The starting design was a nanobody directed at the N-terminal domain of an IS110-like transposase from Bacillota. It sat with CDR2 against the target's helix and the loop following it, while CDR3 reached toward nearby strands and the N-terminus. All structures and outcomes here were predicted, not measured.

Target: MENIIYIGIDVHKESFSLCALHGTTGEIVGEARCASNVSLVKKFVEKLKTKYGEDIKIKAGYEAGCLGYSLHNLLEQNGIDCDILAPTTMYSSSKNKMVKNDRFDAKMIALNLANGTYKEVYVPEDINASLNMYSHT

Starting design: QVQLVESGGGLVQPGGSLRLSCAASGFTFSLYGINWYRQVPGQGLEWVTSIGRLGFIKYADSVKGRFTVSRDNPKSTVSLQMNSLKPEDTGVYYCMAQDFSNSREQHWGQGTQVTVSS

Co-folded model of the target and the binder:
Amino acid sequence: MENIIYIGIDVHKESFSLCALHGTTGEIVGEARCASNVSLVKKFVEKLKTKYGEDIKIKAGYEAGCLGYSLHNLLEQNGIDCDILAPTTMYSSSKNKMVKNDRFDAKMIALNLANGTYKEVYVPEDINASLNMYSHT
Amino acid sequence: QVQLVESGGGLVQPGGSLRLSCAASGFTFSLYGINWYRQVPGQGLEWVTSIGRLGFIKYADSVKGRFTVSRDNPKSTVSLQMNSLKPEDTGVYYCMAQDFSNSREQHWGQGTQVTVSS
Repeated sequence: MENIIYIGIDVHKESFSLCALHGTTGEIVGEARCASNVSLVKKFVEKLKTKYGEDIKIKAGYEAGCLGYSLHNLLEQNGIDCDILAPTTMYSSSKNKMVKNDRFDAKMIALNLANGTYKEVYVPEDINASLNMYSHT
Repeated sequence: QVQLVESGGGLVQPGGSLRLSCAASGFTFSLYGINWYRQVPGQGLEWVTSIGRLGFIKYADSVKGRFTVSRDNPKSTVSLQMNSLKPEDTGVYYCMAQDFSNSREQHWGQGTQVTVSS
């Protein structure tokens, strides 16, 4: 628990912005911008583990968008535990065209992960997703 | 057994106030972020406000300045003070505790009805 680092991933067209927060203090312990390649996220994680110990737990996340689950699945396949965060700005009403969407940057994503102030988008498994993954139904 | 129980809902006139409470049991409350959502008839679930385990607080634009969230870790409660209520605030209000160690297990309360009507 004290040994968790939270990594916010801000996904752009051809790049990732990364921000890592220490789970106990909430302080920034790493920032990077890299090409949109999971192997480069792994390098970022490995640098953190070199600095803070190989037994430190990593929790990554990014805000839901048009990419679906592909980044989540790739990160998990590469041993990086990852959550997809539901957008917190406003997509709630049939009259939602009055409000512009703002995406969170990497720091804000990391803050929400570390603080537990987000709603996770459930990533489907074959037997669960087709029936009940979304809130209904 | 993790449990969240919302209370304090009711019928109120426009411009009135209500104070909702979310009481938690069965887990170490101070380690969780607490999130308020509302279900508005004919619409999806809408995020309202959040108060983090490390002190991060945020509000939806539609409630900023009117709603205030606070937590009392010794009593394992979160309060939502709702002022200047409008008919569009009508809905079922839920609190949700986000497990920071296992993010796939979100704990939801049963909800409390808020109705803002003449």

Numbering runs sequentially along each chain, not by an antibody scheme. Changes always refer to the binder, and the starting design was the initial lead.

## Trial 1

G52T/S103L changed Gly52, which grazed the target's Asn115 and Thr117, and Ser103, which hydrogen-bonded to its Lys59 and Asp83. The prediction classed the pair as strongly affinity-reducing. No reliable binding pose emerged. Leucine cannot hydrogen-bond through its side chain, and threonine may have crowded a position close to the target.

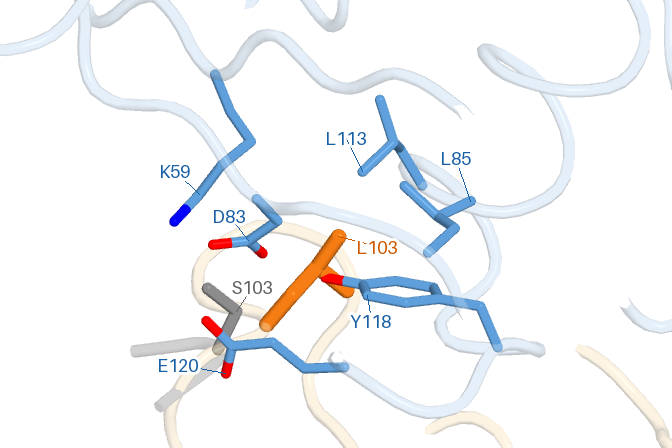
S103L on the lead's pose near Lys59 and Asp83, with the old side chain gray, the new one orange and target residues blue. Throughout, dashed lines are the polar contacts of just the one model drawn; the text follows the consensus of the predictions, so the two can differ.

## Trial 2

In L31F/R53K/F56R, Leu31 had brushed the target's Met1, Arg53 had hydrogen-bonded to the backbone of its Gly23, Ala114 and Asn115, and Phe56 had rested against its Met108, Leu111, Asn115 and Thr117. Given these changes, predicted binding dropped sharply. The binder could not be placed with confidence. Arginine probably suited the hydrophobic patch poorly, and lysine offers fewer hydrogen-bond donors than the arginine it replaced.

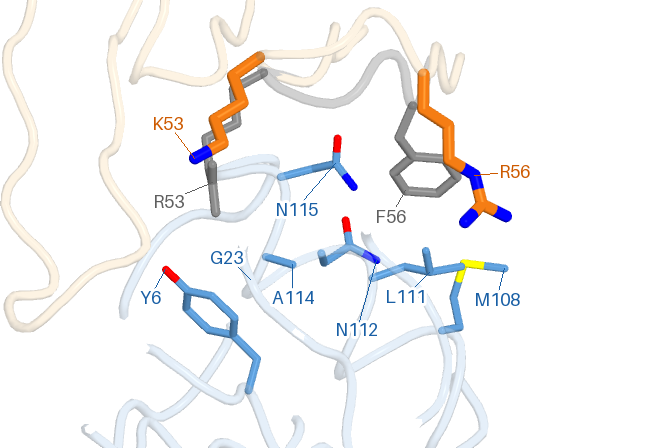
F56R/R53K on the lead's pose, near target Gly23, Met108, Leu111 and Asn115.

## Trial 3

Consider I34L/Q98W: Ile34 lightly touched the target's Gly116, and Gln98 lay against its Gly116 and Tyr118. Relative to the current lead, computed affinity was greatly lowered. The pose became uncertain, perhaps because a broad, rigid ring fitted poorly where a flexible chain had been.

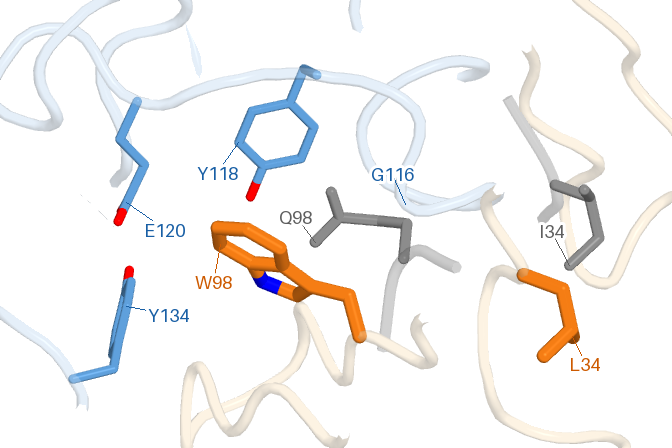
Q98W/I34L near target Gly116, Tyr118 and Glu120.

## Trial 4

Y32K/N35G/S103R replaced Tyr32, at the edge of the target's Asn115; Asn35, which bonded to its Gly116 backbone and touched Thr117; and Ser103, the partner of its Lys59 and Asp83. I'd call this a heavy loser for predicted binding. No dependable arrangement was found. Glycine removed a hydrogen-bonding side chain, though the other changes could also have mattered.

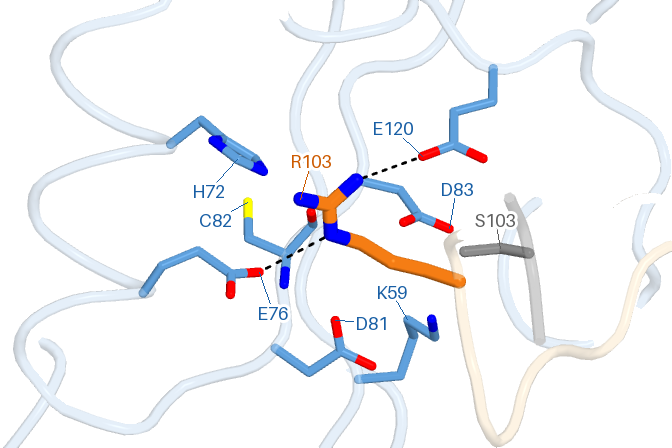
S103R near target Lys59, Glu76 and Asp83.

## Trial 5

S50H/R53Q altered Ser50, which sat against the target's Thr117, and Arg53, with its bonds to the target backbone. Set against the current lead, the variant's modelled binding was far inferior. Its position was unresolved. Histidine may have been too large, or glutamine too short to replace arginine's reach.

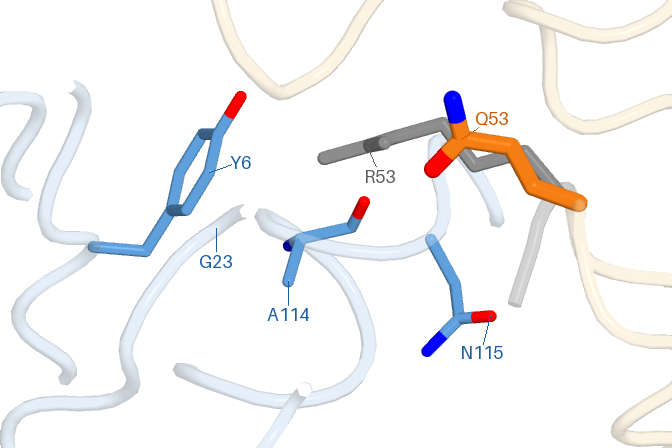
R53Q on the lead's pose, near target Gly23, Ala114 and Asn115.

## Trial 6

L31T/Q98Y changed Leu31, just touching the target's Met1, and Gln98, beside its Gly116 and Tyr118. Upon these changes, the complex was predicted to form much less readily. No convincing pose remained. As with tryptophan, a ring at 98 may have been awkward, although neither was tested alone.

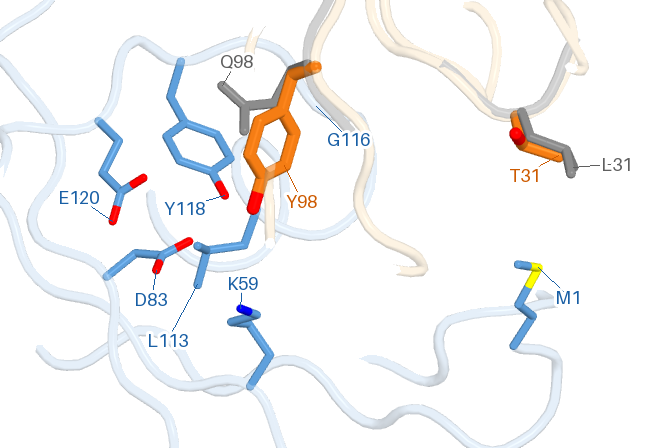
Q98Y/L31T on the lead's pose, near target Met1, Gly116 and Tyr118.

## Trial 7

K58V/R104Q replaced Lys58, which hydrogen-bonded to the target's Asn112 and Thr117 backbone, and Arg104, which formed salt bridges with its Glu76 and Glu120. The computed classification was strongly affinity-reducing. The interface was left undefined. Valine could not keep the side-chain hydrogen bonds, nor glutamine the salt bridges, so either loss was a plausible cause.

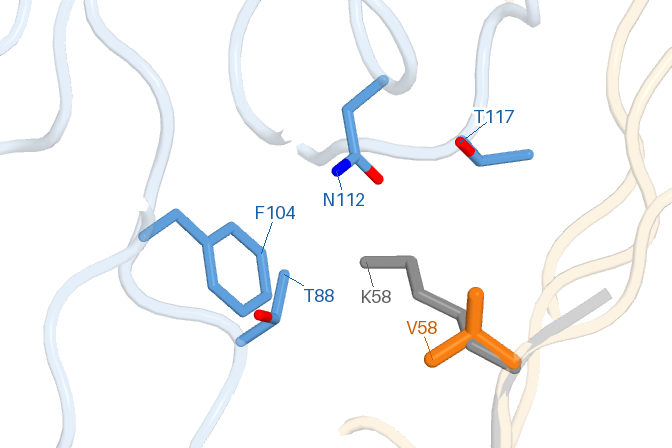
K58V on the lead's pose, near target Phe104, Asn112 and Thr117.

## Trial 8

R53V/S103Y changed Arg53, bonded to the backbone of the target's Gly23 and Ala114, and Ser103, bonded to its Lys59 and Asp83. With this pair, expected binding fell steeply. The binder had no settled placement. Valine lacks arginine's donors, while tyrosine keeps a hydroxyl but probably held it too far out.

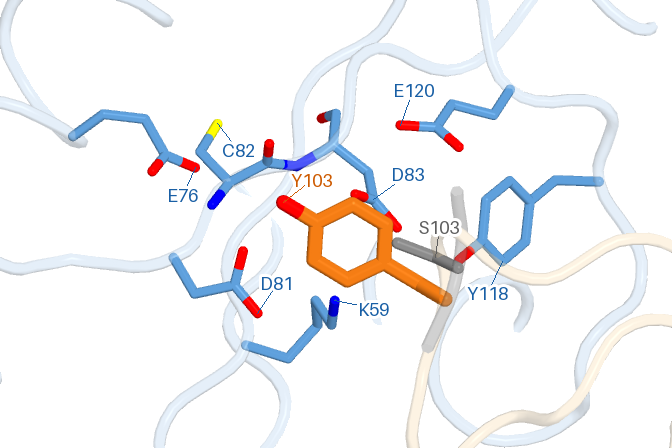
S103Y on the lead's pose, near target Lys59 and Asp83.

## Trial 9

Take F56I/Q98R/Q106R: Phe56 covered the target's Met108 and Leu111, Gln98 met its Gly116 and Tyr118, and Gln106 skimmed its Lys119 and Glu120. Predicted affinity was lowered far below the current lead's. No trustworthy pose resulted. Isoleucine is hydrophobic but lacks a flat aromatic face, which may have mattered; the arginines' effects could not be separated from it.

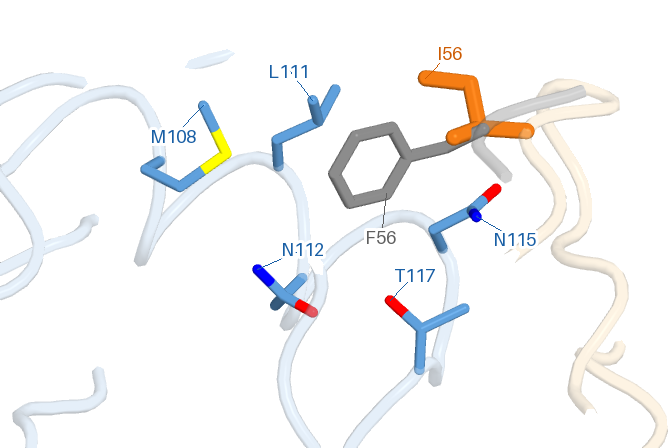
F56I near target Met108, Leu111 and Asn115.

## Trial 10

F56P/Q106R replaced Phe56 on the target's helix and Gln106 at the fringe of its Lys119 and Glu120. I'd call the pair a loser for modelled binding, by a wide margin. The pose was again doubtful. Proline removes both the aromatic ring and the backbone NH, so it probably disturbed packing and the main-chain bond to the target's Asn115.

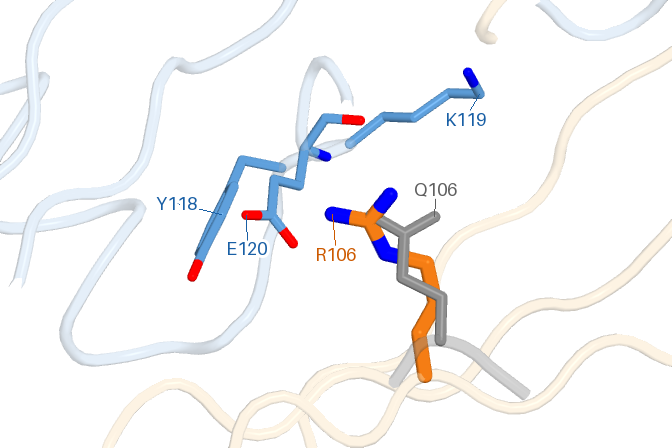
Q106R on the lead's pose, near target Lys119 and Glu120.

## Trial 11

In S50N/L54Y, Ser50 had touched the target's Thr117, while Leu54 had nestled against its Ala114 and Asn115, bonding to the latter through the binder's backbone. Against the current lead, predicted binding proved far inferior. No clear interface formed. Both replacements were larger and may have pushed CDR2 away from the helix.

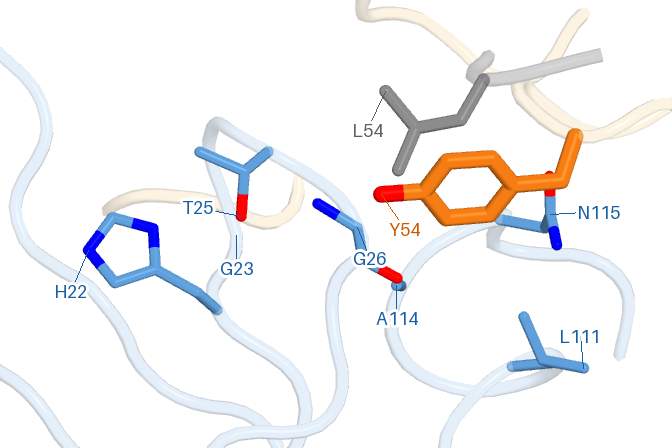
L54Y near target Gly23, Ala114 and Asn115.

## Trial 12

S30P/Q106R changed Ser30, which had no consistent target contact, and Gln106, which only grazed the target's Lys119 and Glu120. Upon this, the modelled complex formed far less readily. The pose was unreliable, and such sparse contacts did not explain why. Proline might have distorted CDR1, or Arg106, present in other poorly ranked variants, might have been repelled by the target's Lys119.

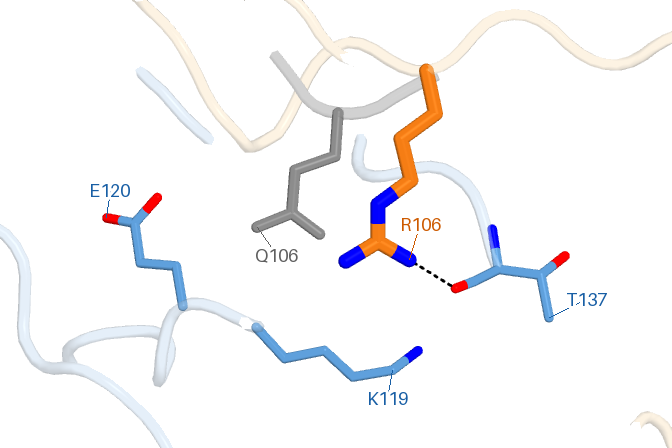
Q106R near target Lys119, Glu120 and Thr137.

## Trial 13

K58Q/Q98R/F100Y replaced Lys58, bonded to the target's Asn112 and Thr117; Gln98, against its Gly116 and Tyr118; and Phe100, against its Met1 and Ile4. The prediction classed the set as affinity-enhancing, and it became the current lead.

Gln58 kept the bond to the target's Asn112, lost that to Thr117 and touched Phe104. Arg98 retained the packing and added hydrogen bonds to the target's Tyr118, despite lying near the like-charged Lys59. Tyr100 extended its packing to the target's Glu2 and bonded through its own backbone to Tyr6. Elsewhere, the binder's Gly33 and Arg53 gained bonds to the target's Asn115, and Gln106 to the Glu120 backbone, while Phe56 lost contact with the target's Thr117.

Added hydrogen bonding with largely preserved packing probably helped, though no change was isolated. Q98R had also appeared in trial 9, so its effect apparently depended on, or was outweighed by, the accompanying changes.

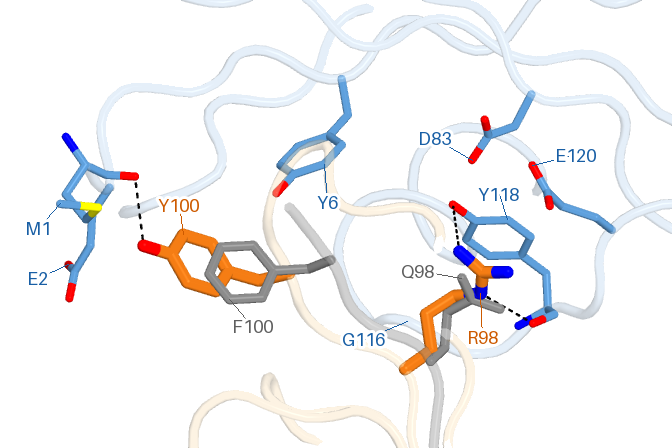
F100Y/Q98R near target Met1, Glu2, Tyr6 and Tyr118.

## Trial 14

I34W/G52L/S103D changed residues that only brushed the target in the current lead: Ile34 at its Gly116, Gly52 at its Asn115 and Thr117, and Ser103 at its Lys59. Given these changes, computed binding dropped sharply. No credible pose was obtained. Bulk at 34 or 52 may have crowded the loops, and aspartate may have been repelled by the target's Asp83.

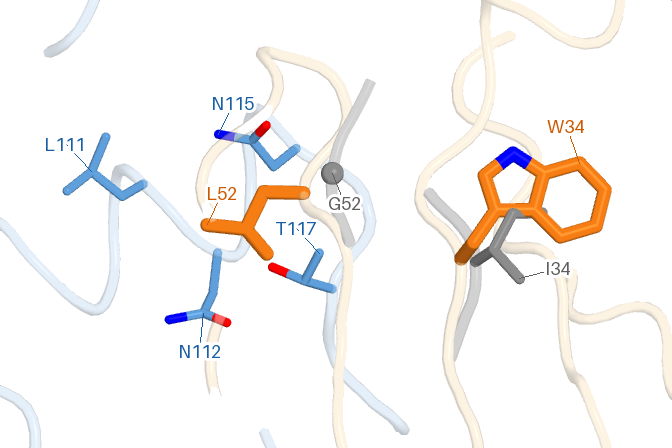
G52L/I34W on the lead's pose, near target Asn115 and Thr117.

## Trial 15

Consider L31Y/N102D: Leu31 by now had no stable target contact, and Asn102 lay against the target's Lys59. Relative to the current lead, predicted affinity was raised, and both changes were carried forward.

Tyr31 packed against the target's Met1, whereas Asp102 made no lasting contact. Aromatic rings suit methionine's sulfur, so the new packing may have helped, but the changes were not tested apart. Phe31 in trial 2 had not offset the accompanying CDR2 changes, if it helped at all.

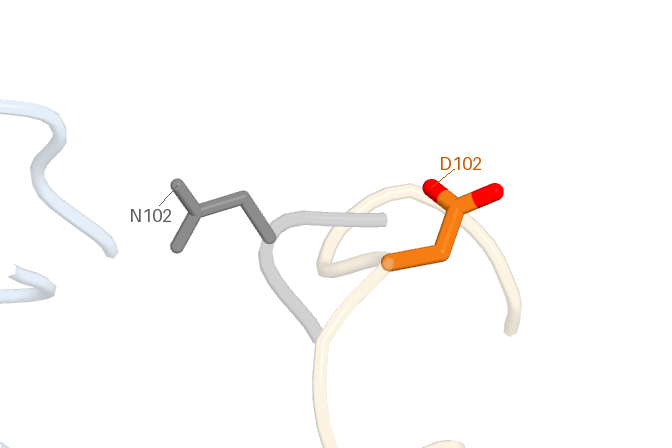
N102D with the previous binder laid onto the new pose, and no target residue close enough to draw.

## Trial 16

Y31E/L54V replaced Tyr31, resting on the target's Met1, and Leu54, which touched and bonded to its Asn115. I'd call this a substantial loser for predicted binding. The binder's placement became uncertain. Glutamate gave up the ring against methionine, and valine's branching near the backbone may have strained CDR2.

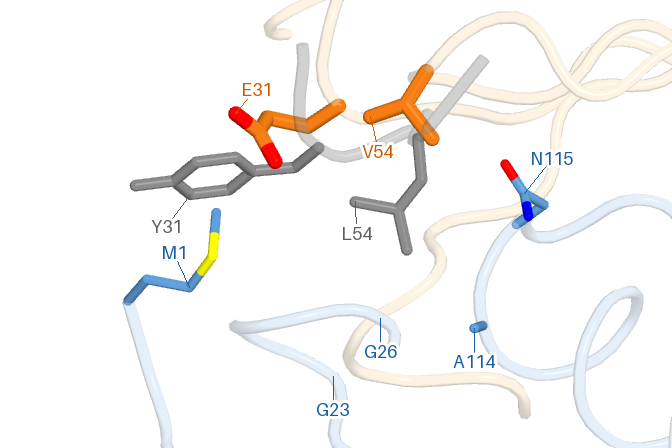
L54V/Y31E near target Met1, Ala114 and Asn115.

## What the target wants

The best design came from trial 15 and carried L31Y/K58Q/Q98R/F100Y/N102D. Its predicted binding was far better than the start's, with a confidently modelled interface in which Arg98 formed a salt bridge with the target's Glu120.

Final design: QVQLVESGGGLVQPGGSLRLSCAASGFTFSYYGINWYRQVPGQGLEWVTSIGRLGFIQYADSVKGRFTVSRDNPKSTVSLQMNSLKPEDTGVYYCMARDYSDSREQHWGQGTQVTVSS

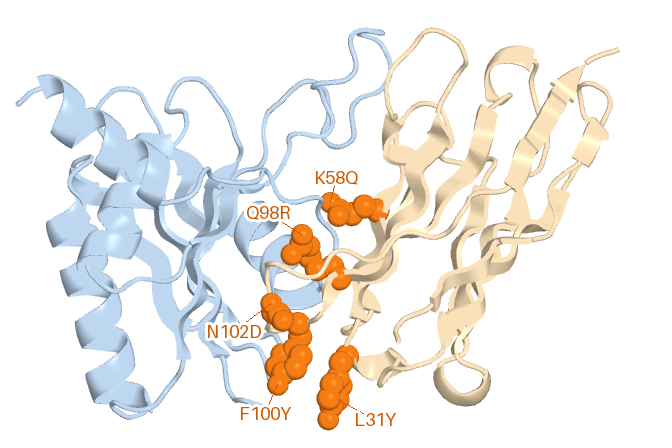
The final complex, with the target pale blue, the binder pale orange and side chains differing from the start as orange spheres.

The predictions favored preserving CDR2's grip around the target's Asn115: Arg53 donating hydrogen bonds to backbone, Leu54 fitting closely, aromatic Phe56 covering the target's Met108 and Leu111, and polar Gln58 reaching its Asn112. Along the following target loop, they favored Asn35 at Gly116, small Ser50 at Thr117, and long, flexible Arg98 at Tyr118 and Glu120, with the binder's Tyr37, Met96 and Trp108 against the target's Lys119. Tyrosines at binder positions 31 and 100 suited the target's N-terminus, and small, polar Ser103 suited its Asp83.

The predictions argued against added bulk at 50 or 52, rings at 98, arginine at 106, and replacing Arg53, Leu54, Phe56 or Ser103. Because every trial combined changes, these preferences remained inferences rather than verdicts on single residues.